Student: The target is a 2Fe-2S ferredoxin-type domain-containing protein from Pseudomonadota: MAECPVPVVFSRSAKEARWQPGGGSLLDLAEARGLTPEFSCRGGSCGTCKTRILAGQVSYTSPPAVAMGADEILICCSVPAASADHTVGLVLDL

The starting minibinder is: SETDQLSSNIEEQLSFAFSIKNQAKSKKDKKRFDQLMKSLNLIMRAAKKIKAKNGGGMKKKLFKIFKRLELRVFKNIIILSIKVIKSNHQ

The predicted pose of the binder on its target:
């Protein structure tokens, strides 16, 4: 999990946010920025929060229980991964 | 298109960064150039993925965001380049 603020771009909505350490999941961040992403659960078991990631990497607070493509993440249970450089941060297809 | 314009600018910035990287004597500075060039490539790849999905375009608002990301990375490239050039010529 990242230990510094991480910029996050929501490319479909053309919105920006800044994820703070301890600030919850990427789903929490998206909702705080006014997005209404699809989801049925918060534990990563149902797969309705699958989101395409266009840039950056995440780590999971709960192990994903569903099959995912190479460029898919579960925003309900993920946070920005630890990295030495977050100049670009994350770009999510939301 | 905005995506083509962004990609062309990034390719020029990569060529510039590579040229100065080859002049750097420090392994640390070379590694930092590699990190910054990777960041430029990430922006370009993300923009191309969006273009492929949207049929050739990027919304004006989103283009401004990507341009800001590009400029942030390039500013760091310029700062590092000045350090390398000064150390090589002073």
């Amino acid at each position: 999990m990242a230990e510094c603020p991480v910029p996050v771009v929501f490319s479909r909505s053309a919105k920006e946010a800044r994820w703070q350490p301890g600030g919850g999941s990427l789903l929490d961040l998206a909702e705080a920025r006014g997005l209404t992403p699809e989801f049925s659960c918060r534990g990563g078991s149902c797969g309705t929060c699958k989101t395409r990631i266009l840039a950056g990497q995440v780590s999971y607070t709960s192990p994903p229980a569903v099959a995912m493509g190479a460029d898919e993440i579960l925003i309900c249970c993920s946070v920005p991964a630890a990295s030495a450089d977050h100049t670009v941060g994350l770009v999510l297809d939301l | 298109s905005e995506t083509d314009q962004l990609s062309s600018n990034i390719e020029e910035q990569l060529s510039f960064a590579f040229s100065i990287k080859n002049q750097a004597k420090s392994k640390k500075d070379k590694k930092r150039f590699d990190q910054l060039m990777k960041s430029l490539n990430l922006i370009m790849r993300a923009a191309k993925k969006i273009k492929a999905k949207n049929g050739g375009g990027m919304k004006k608002k989103l283009f401004k965001i990507f341009k800001r990301l590009e400029l942030r990375v390039f500013k760091n490239i310029i700062i590092l380049s000045i350090k390398v050039i000064k150390s090589n010529h002073q």

Where do they meet?

Tutor: All structures and binding effects here are computed predictions, not measurements. On binder helix 2, Ile43 rests against target Val88, while Ala46, Lys49 and Ile50 gather around target Leu54. On helix 3, Leu62 meets target Ser11, and Ile65 covers target Val9, Ala14 and Glu16. Binder Arg32, Lys53 and Arg68 form salt bridges with target Asp85, Asp93 and Glu16, respectively.

Student: Consider Ile43Val, Leu62Phe and Asn76Gln together. Do they raise, lower or preserve binding?

Tutor: They lower predicted binding sharply. The original residues touch target Val88, Ser11 and, faintly, Thr87, respectively. The mutant has no reliable pose, so no single edit can be blamed.

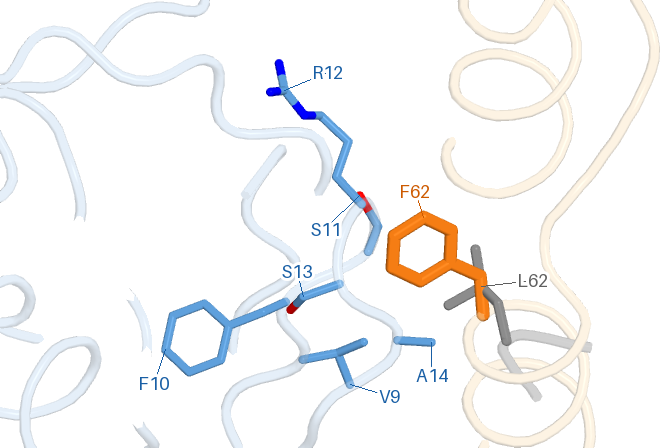
Leu62Phe overlaid on the earlier pose, old side chain gray and new orange, with target residues, including Ser11 and Ala14, blue. Dashes in these pictures mark polar contacts in a single prediction; the text counts only contacts that most of the models share.

Student: Do Arg32Met, Leu42Ala and Phe66Tyr compromise recognition?

Tutor: Yes, predicted recognition suffers badly. Methionine cannot keep the salt bridge to target Asp85, while the original leucine grazes target Ala55 and the phenylalanine target Val9 and Val91. Without a dependable pose, the cause stays open.

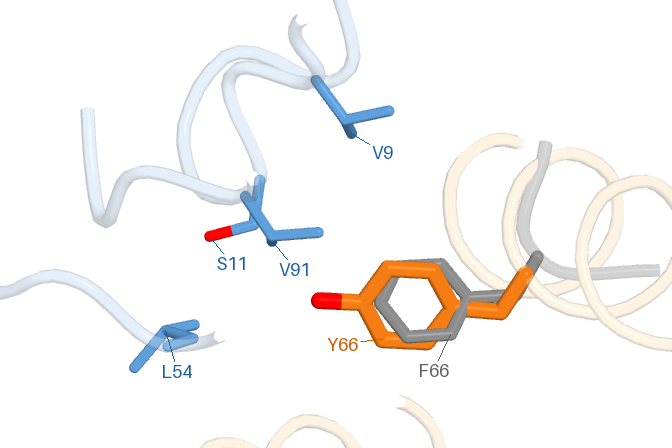
Phe66Tyr near target Val9, Ser11, Leu54 and Val91.

Student: Might the Leu42Ile mutant bind more poorly?

Tutor: No, it is expected to bind better, and becomes the running best. On helix 2, leucine only brushes target Ala55, whereas isoleucine settles against it. Branching nearer the backbone may fit this surface better.

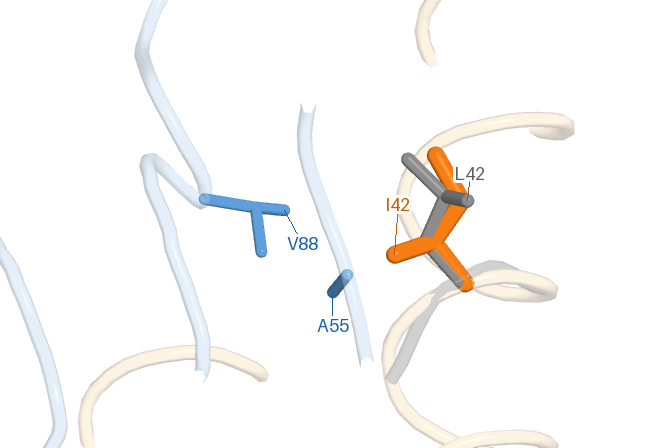
Leu42Ile beside target Ala55 and Val88.

Student: True or false: adding Ala52Lys would boost affinity.

Tutor: False; predicted affinity stays about level, and the edit is dropped. Neither side chain steadily touches the target. Binder Ile42 loses its packing against target Ala55, suggesting that contact is dispensable.

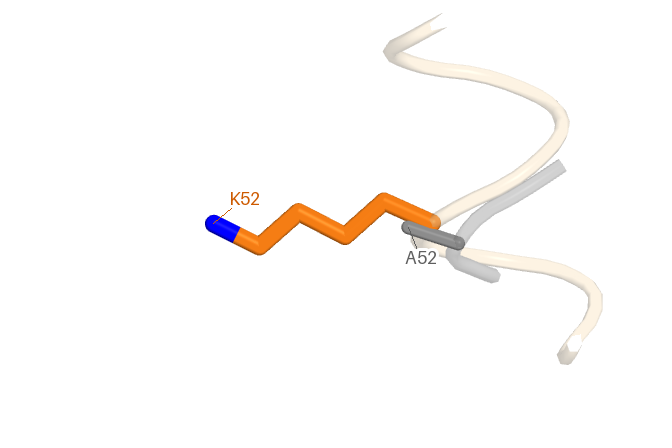
Ala52Lys, with no target residue close enough to draw.

Student: What does Lys53Trp do to binding?

Tutor: It greatly lowers predicted binding. Lysine pairs with target Asp93, despite the positive target Arg12 and Arg52 nearby. Tryptophan's bulk may be hard to fit among them, though there is no trustworthy pose to confirm that.

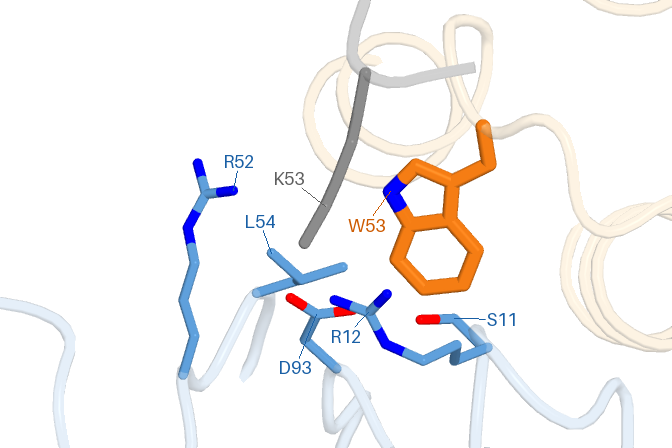
Lys53Trp overlaid on the earlier pose, near target Arg12, Arg52 and Asp93.

Student: Do Ser7Ala, Ala47Val and Ile79Lys compromise recognition?

Tutor: No, predicted recognition improves greatly, making this the running best. These positions, one per helix, have no steady target contact before or after. Elsewhere, binder Ser39 gains a hydrogen bond to target Asp85, and binder Ile42 shifts from target Ala55 to Asp85 and Val88. Binder Arg32 loses its salt bridge, and binder Arg72 its hydrogen bond to target Thr87. The edits may adjust how the helices sit, but none can be credited individually.

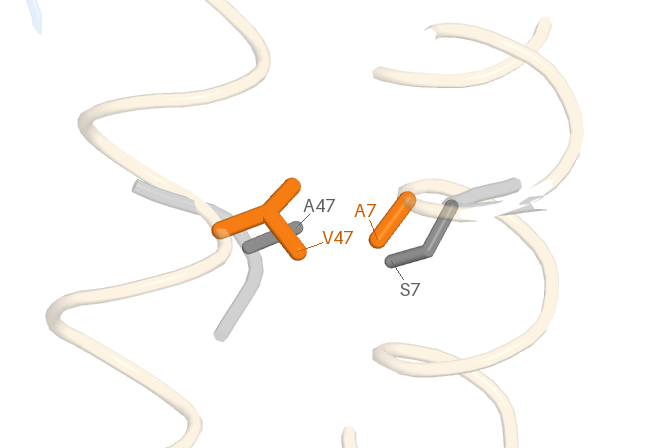
Ser7Ala and Ala47Val, with no target residue close enough to draw.

Student: Might Arg68Ile weaken binding?

Tutor: Yes, much poorer binding is expected, with no reliable pose. Isoleucine cannot replace the salt bridge from helix 3 to target Glu16, which suggests that this pairing anchors the helix.

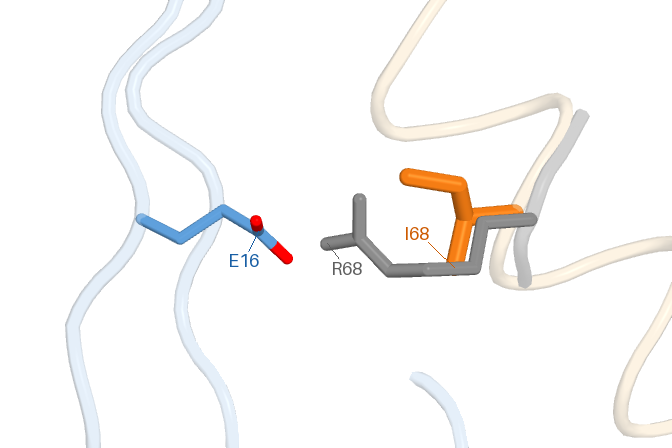
Arg68Ile overlaid on the earlier pose, beside target Glu16.

Student: True or false: Ser39Lys would boost affinity.

Tutor: False; predicted affinity falls steeply. Serine's hydrogen bond to target Asp85 gives way to a salt bridge, plus packing and a hydrogen bond with target Thr87. Those additions do not explain the fall. Binder Ile42 does lose contact with target Asp85, so perhaps the longer side chain disturbs a close fit.

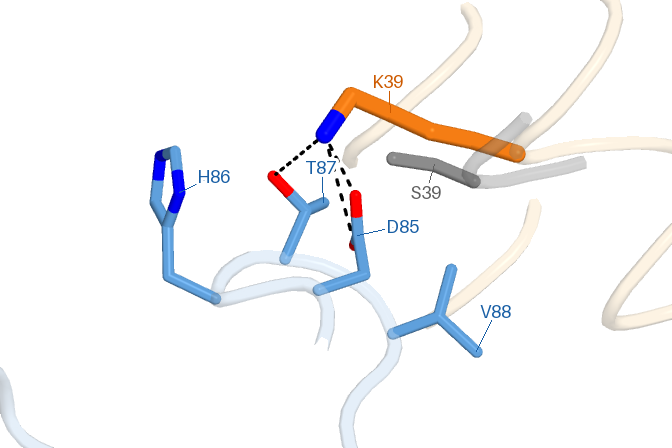
Ser39Lys near target Asp85, Thr87 and Val88.

Student: Consider Ser39Gln, Ile42Leu and Ile50Ser. Does binding rise, fall or hold?

Tutor: It is predicted to fall a long way. Glutamine bonds to the backbone of target Asp85 and Val88, replacing serine's hydrogen bond, and leucine leaves those residues for target Ala55. Binder Ser50 scarcely reaches target Leu54, which isoleucine covers. Lost hydrophobic packing may contribute, but the edits are not separated.

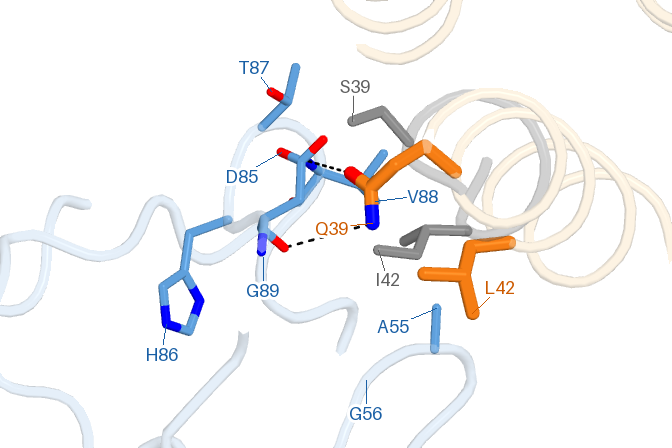
Ser39Gln and Ile42Leu near target Ala55, Asp85 and Val88.

Student: Does Phe66Trp compromise recognition?

Tutor: Yes, severely, in the prediction. In the running best, this helix 3 phenylalanine lies against target Val91. The mutant cannot be placed with confidence; the larger ring may not fit that hydrophobic spot.

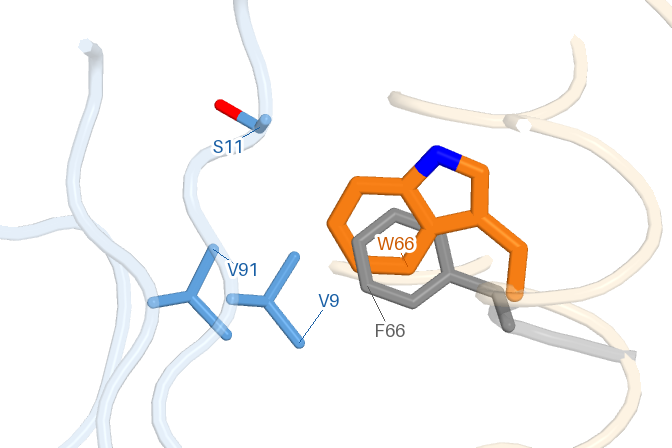
Phe66Trp near target Val9, Ser11 and Val91.

Student: Might a mutant with Ser39Ala, Arg45Asn and Lys49Arg bind more poorly?

Tutor: Yes, far poorer binding is expected. Alanine gives up the hydrogen bond to target Asp85, and asparagine loses the packing against target Ala55. Binder Arg49 keeps lysine's contacts with target Ile53, Leu54 and Asp71 and adds a backbone hydrogen bond, but approaches the positive target Arg52. Either the losses or the repulsion could matter.

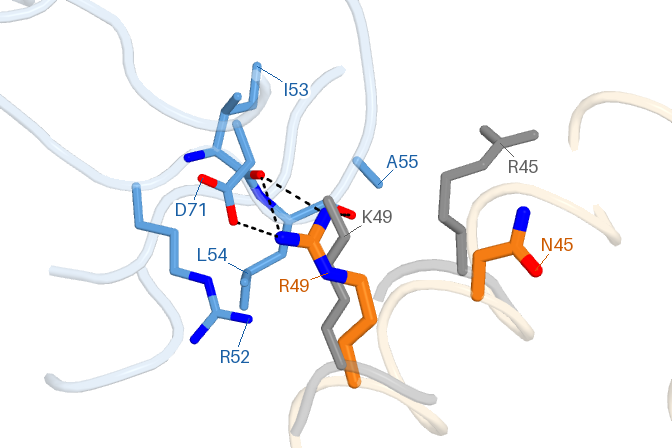
Lys49Arg and Arg45Asn near target Arg52, Leu54, Ala55 and Asp71.

Student: True or false: Lys53Thr would raise affinity.

Tutor: False; computed affinity is about unchanged, so lysine stays. Threonine loses the salt bridge to target Asp93 but also removes a positive charge near target Arg12 and Arg52. These effects may cancel, which points to bulk as tryptophan's likelier problem.

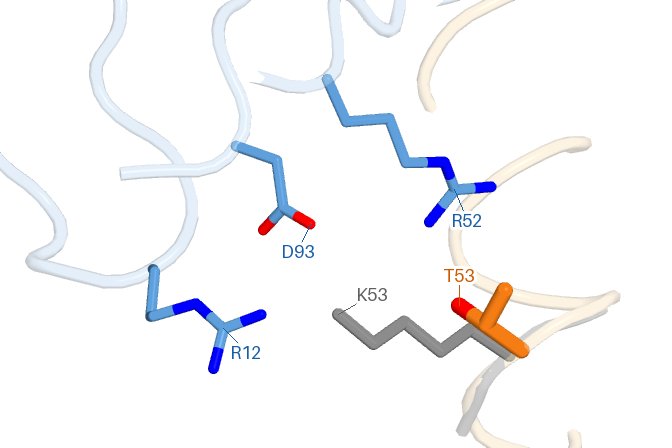
Lys53Thr near target Arg12, Arg52 and Asp93.

Student: Take Lys59Thr, Lys61Asn and Leu62Tyr. Which way does binding go?

Tutor: Far down, by prediction. In the binder's loop, threonine loses lysine's hydrogen bond to the backbone of target Arg12. Asparagine picks one up while still touching target Ala14, and tyrosine reaches beyond target Ser11 to bond with target Arg12 and Asp93. Binder Ala46 and Ile65 lose packing against target Val91 and Glu16, respectively. These mixed changes offer no clear explanation.

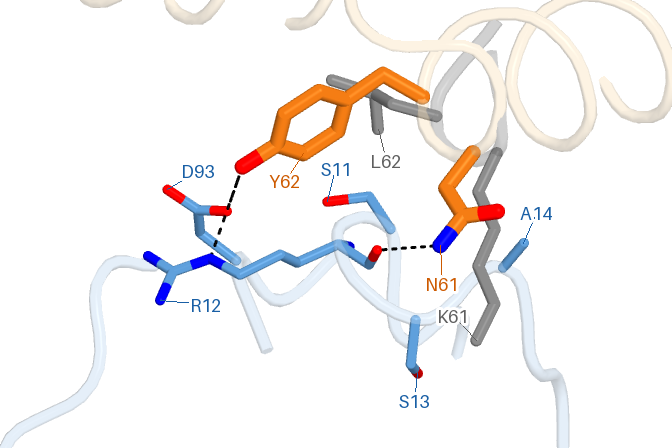
Leu62Tyr and Lys61Asn, with the old binder overlaid on the new pose, near target Ser11, Arg12, Ala14 and Asp93.

Student: Does Ala46Ser impair recognition?

Tutor: Yes, modelled recognition is weaker. Both side chains sit against target Val91, and neighbouring binder residues even gain contacts. A hydroxyl may be costly beside that hydrophobic side chain.

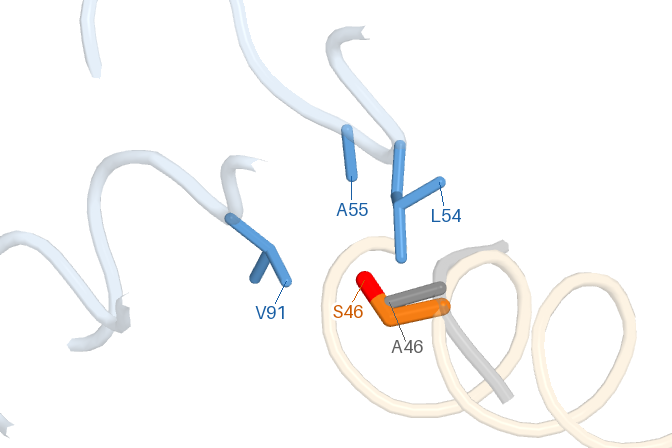
Ala46Ser near target Leu54, Ala55 and Val91.

Student: Might the Arg45His mutant bind less well?

Tutor: Yes, poorer binding is expected. Arginine lies against target Ala55, whereas histidine merely skims target Leu54. The shorter ring probably cannot supply the same packing.

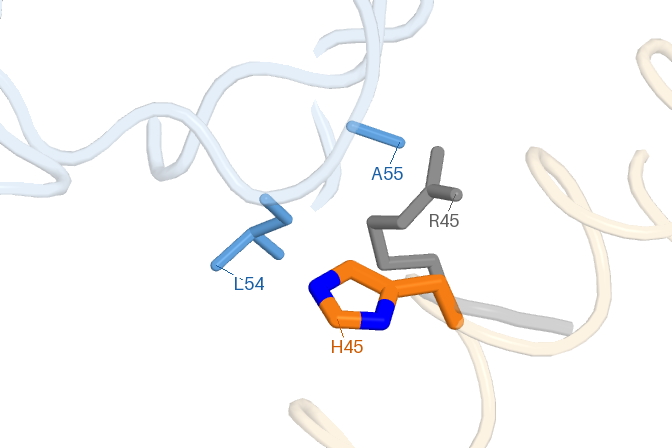
Arg45His beside target Leu54 and Ala55.

Student: True or false: Arg45Val, Lys49Trp and Ile50Tyr would boost affinity.

Tutor: False; predicted affinity drops heavily. Valine still touches target Ala55, and tyrosine keeps target Leu54 while bonding to target Ser11. Tryptophan, however, loses lysine's salt bridge to target Asp71 and hydrogen bond to the backbone of target Ile53. Binder Lys53 also parts from target Asp93. The polar losses may outweigh new packing, though no edit is isolated.

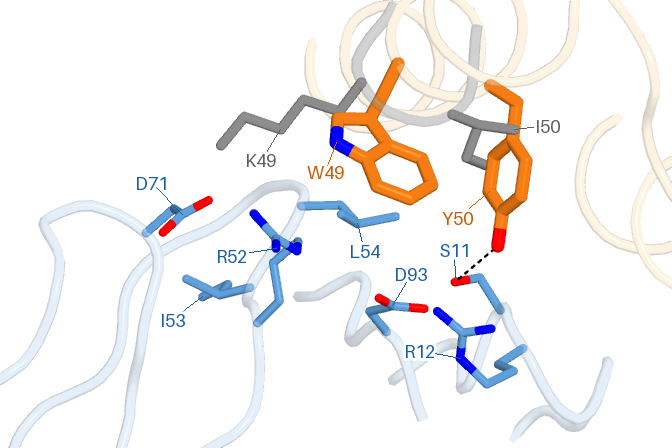
Lys49Trp and Ile50Tyr near target Ser11, Arg52, Ile53, Leu54 and Asp71.

Student: Which design is best overall?

Tutor: The one carrying Ser7Ala, Leu42Ile, Ala47Val and Ile79Lys, which has a confidently modelled interface and is predicted to bind far better than the start: SETDQLASNIEEQLSFAFSIKNQAKSKKDKKRFDQLMKSLNIIMRAVKKIKAKNGGGMKKKLFKIFKRLELRVFKNIIKLSIKVIKSNHQ

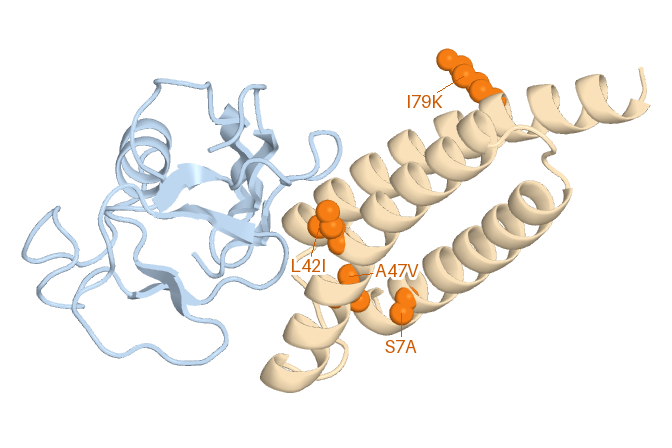
The final complex, target pale blue and binder pale orange, with side chains that differ from the start as orange spheres.

Student: So what does this target want from a binder?

Tutor: The predictions favor a closely fitted hydrophobic centre: binder Ile42 and Ile43 against target Val88, binder Ala46 and Phe66 against target Val91, binder Ile50 on target Leu54, and binder Ile65 across target Val9 and Ala14.

Around it, they favor a small hydrogen-bonding residue at binder position 39 for target Asp85, arginine at 68 for target Glu16, and a side chain at 45 that reaches target Ala55. Binder Lys49, pairing with target Asp71, and binder Leu62 look worth keeping, though that evidence comes from combined edits. Binder position 53 accepts lysine or threonine, and residues outside the interface can matter greatly.

In the binder, they disfavor tryptophan at 53 or 66, lysine at 39, histidine at 45, serine at 46 and isoleucine at 68. Extra contacts alone do not ensure better predicted binding.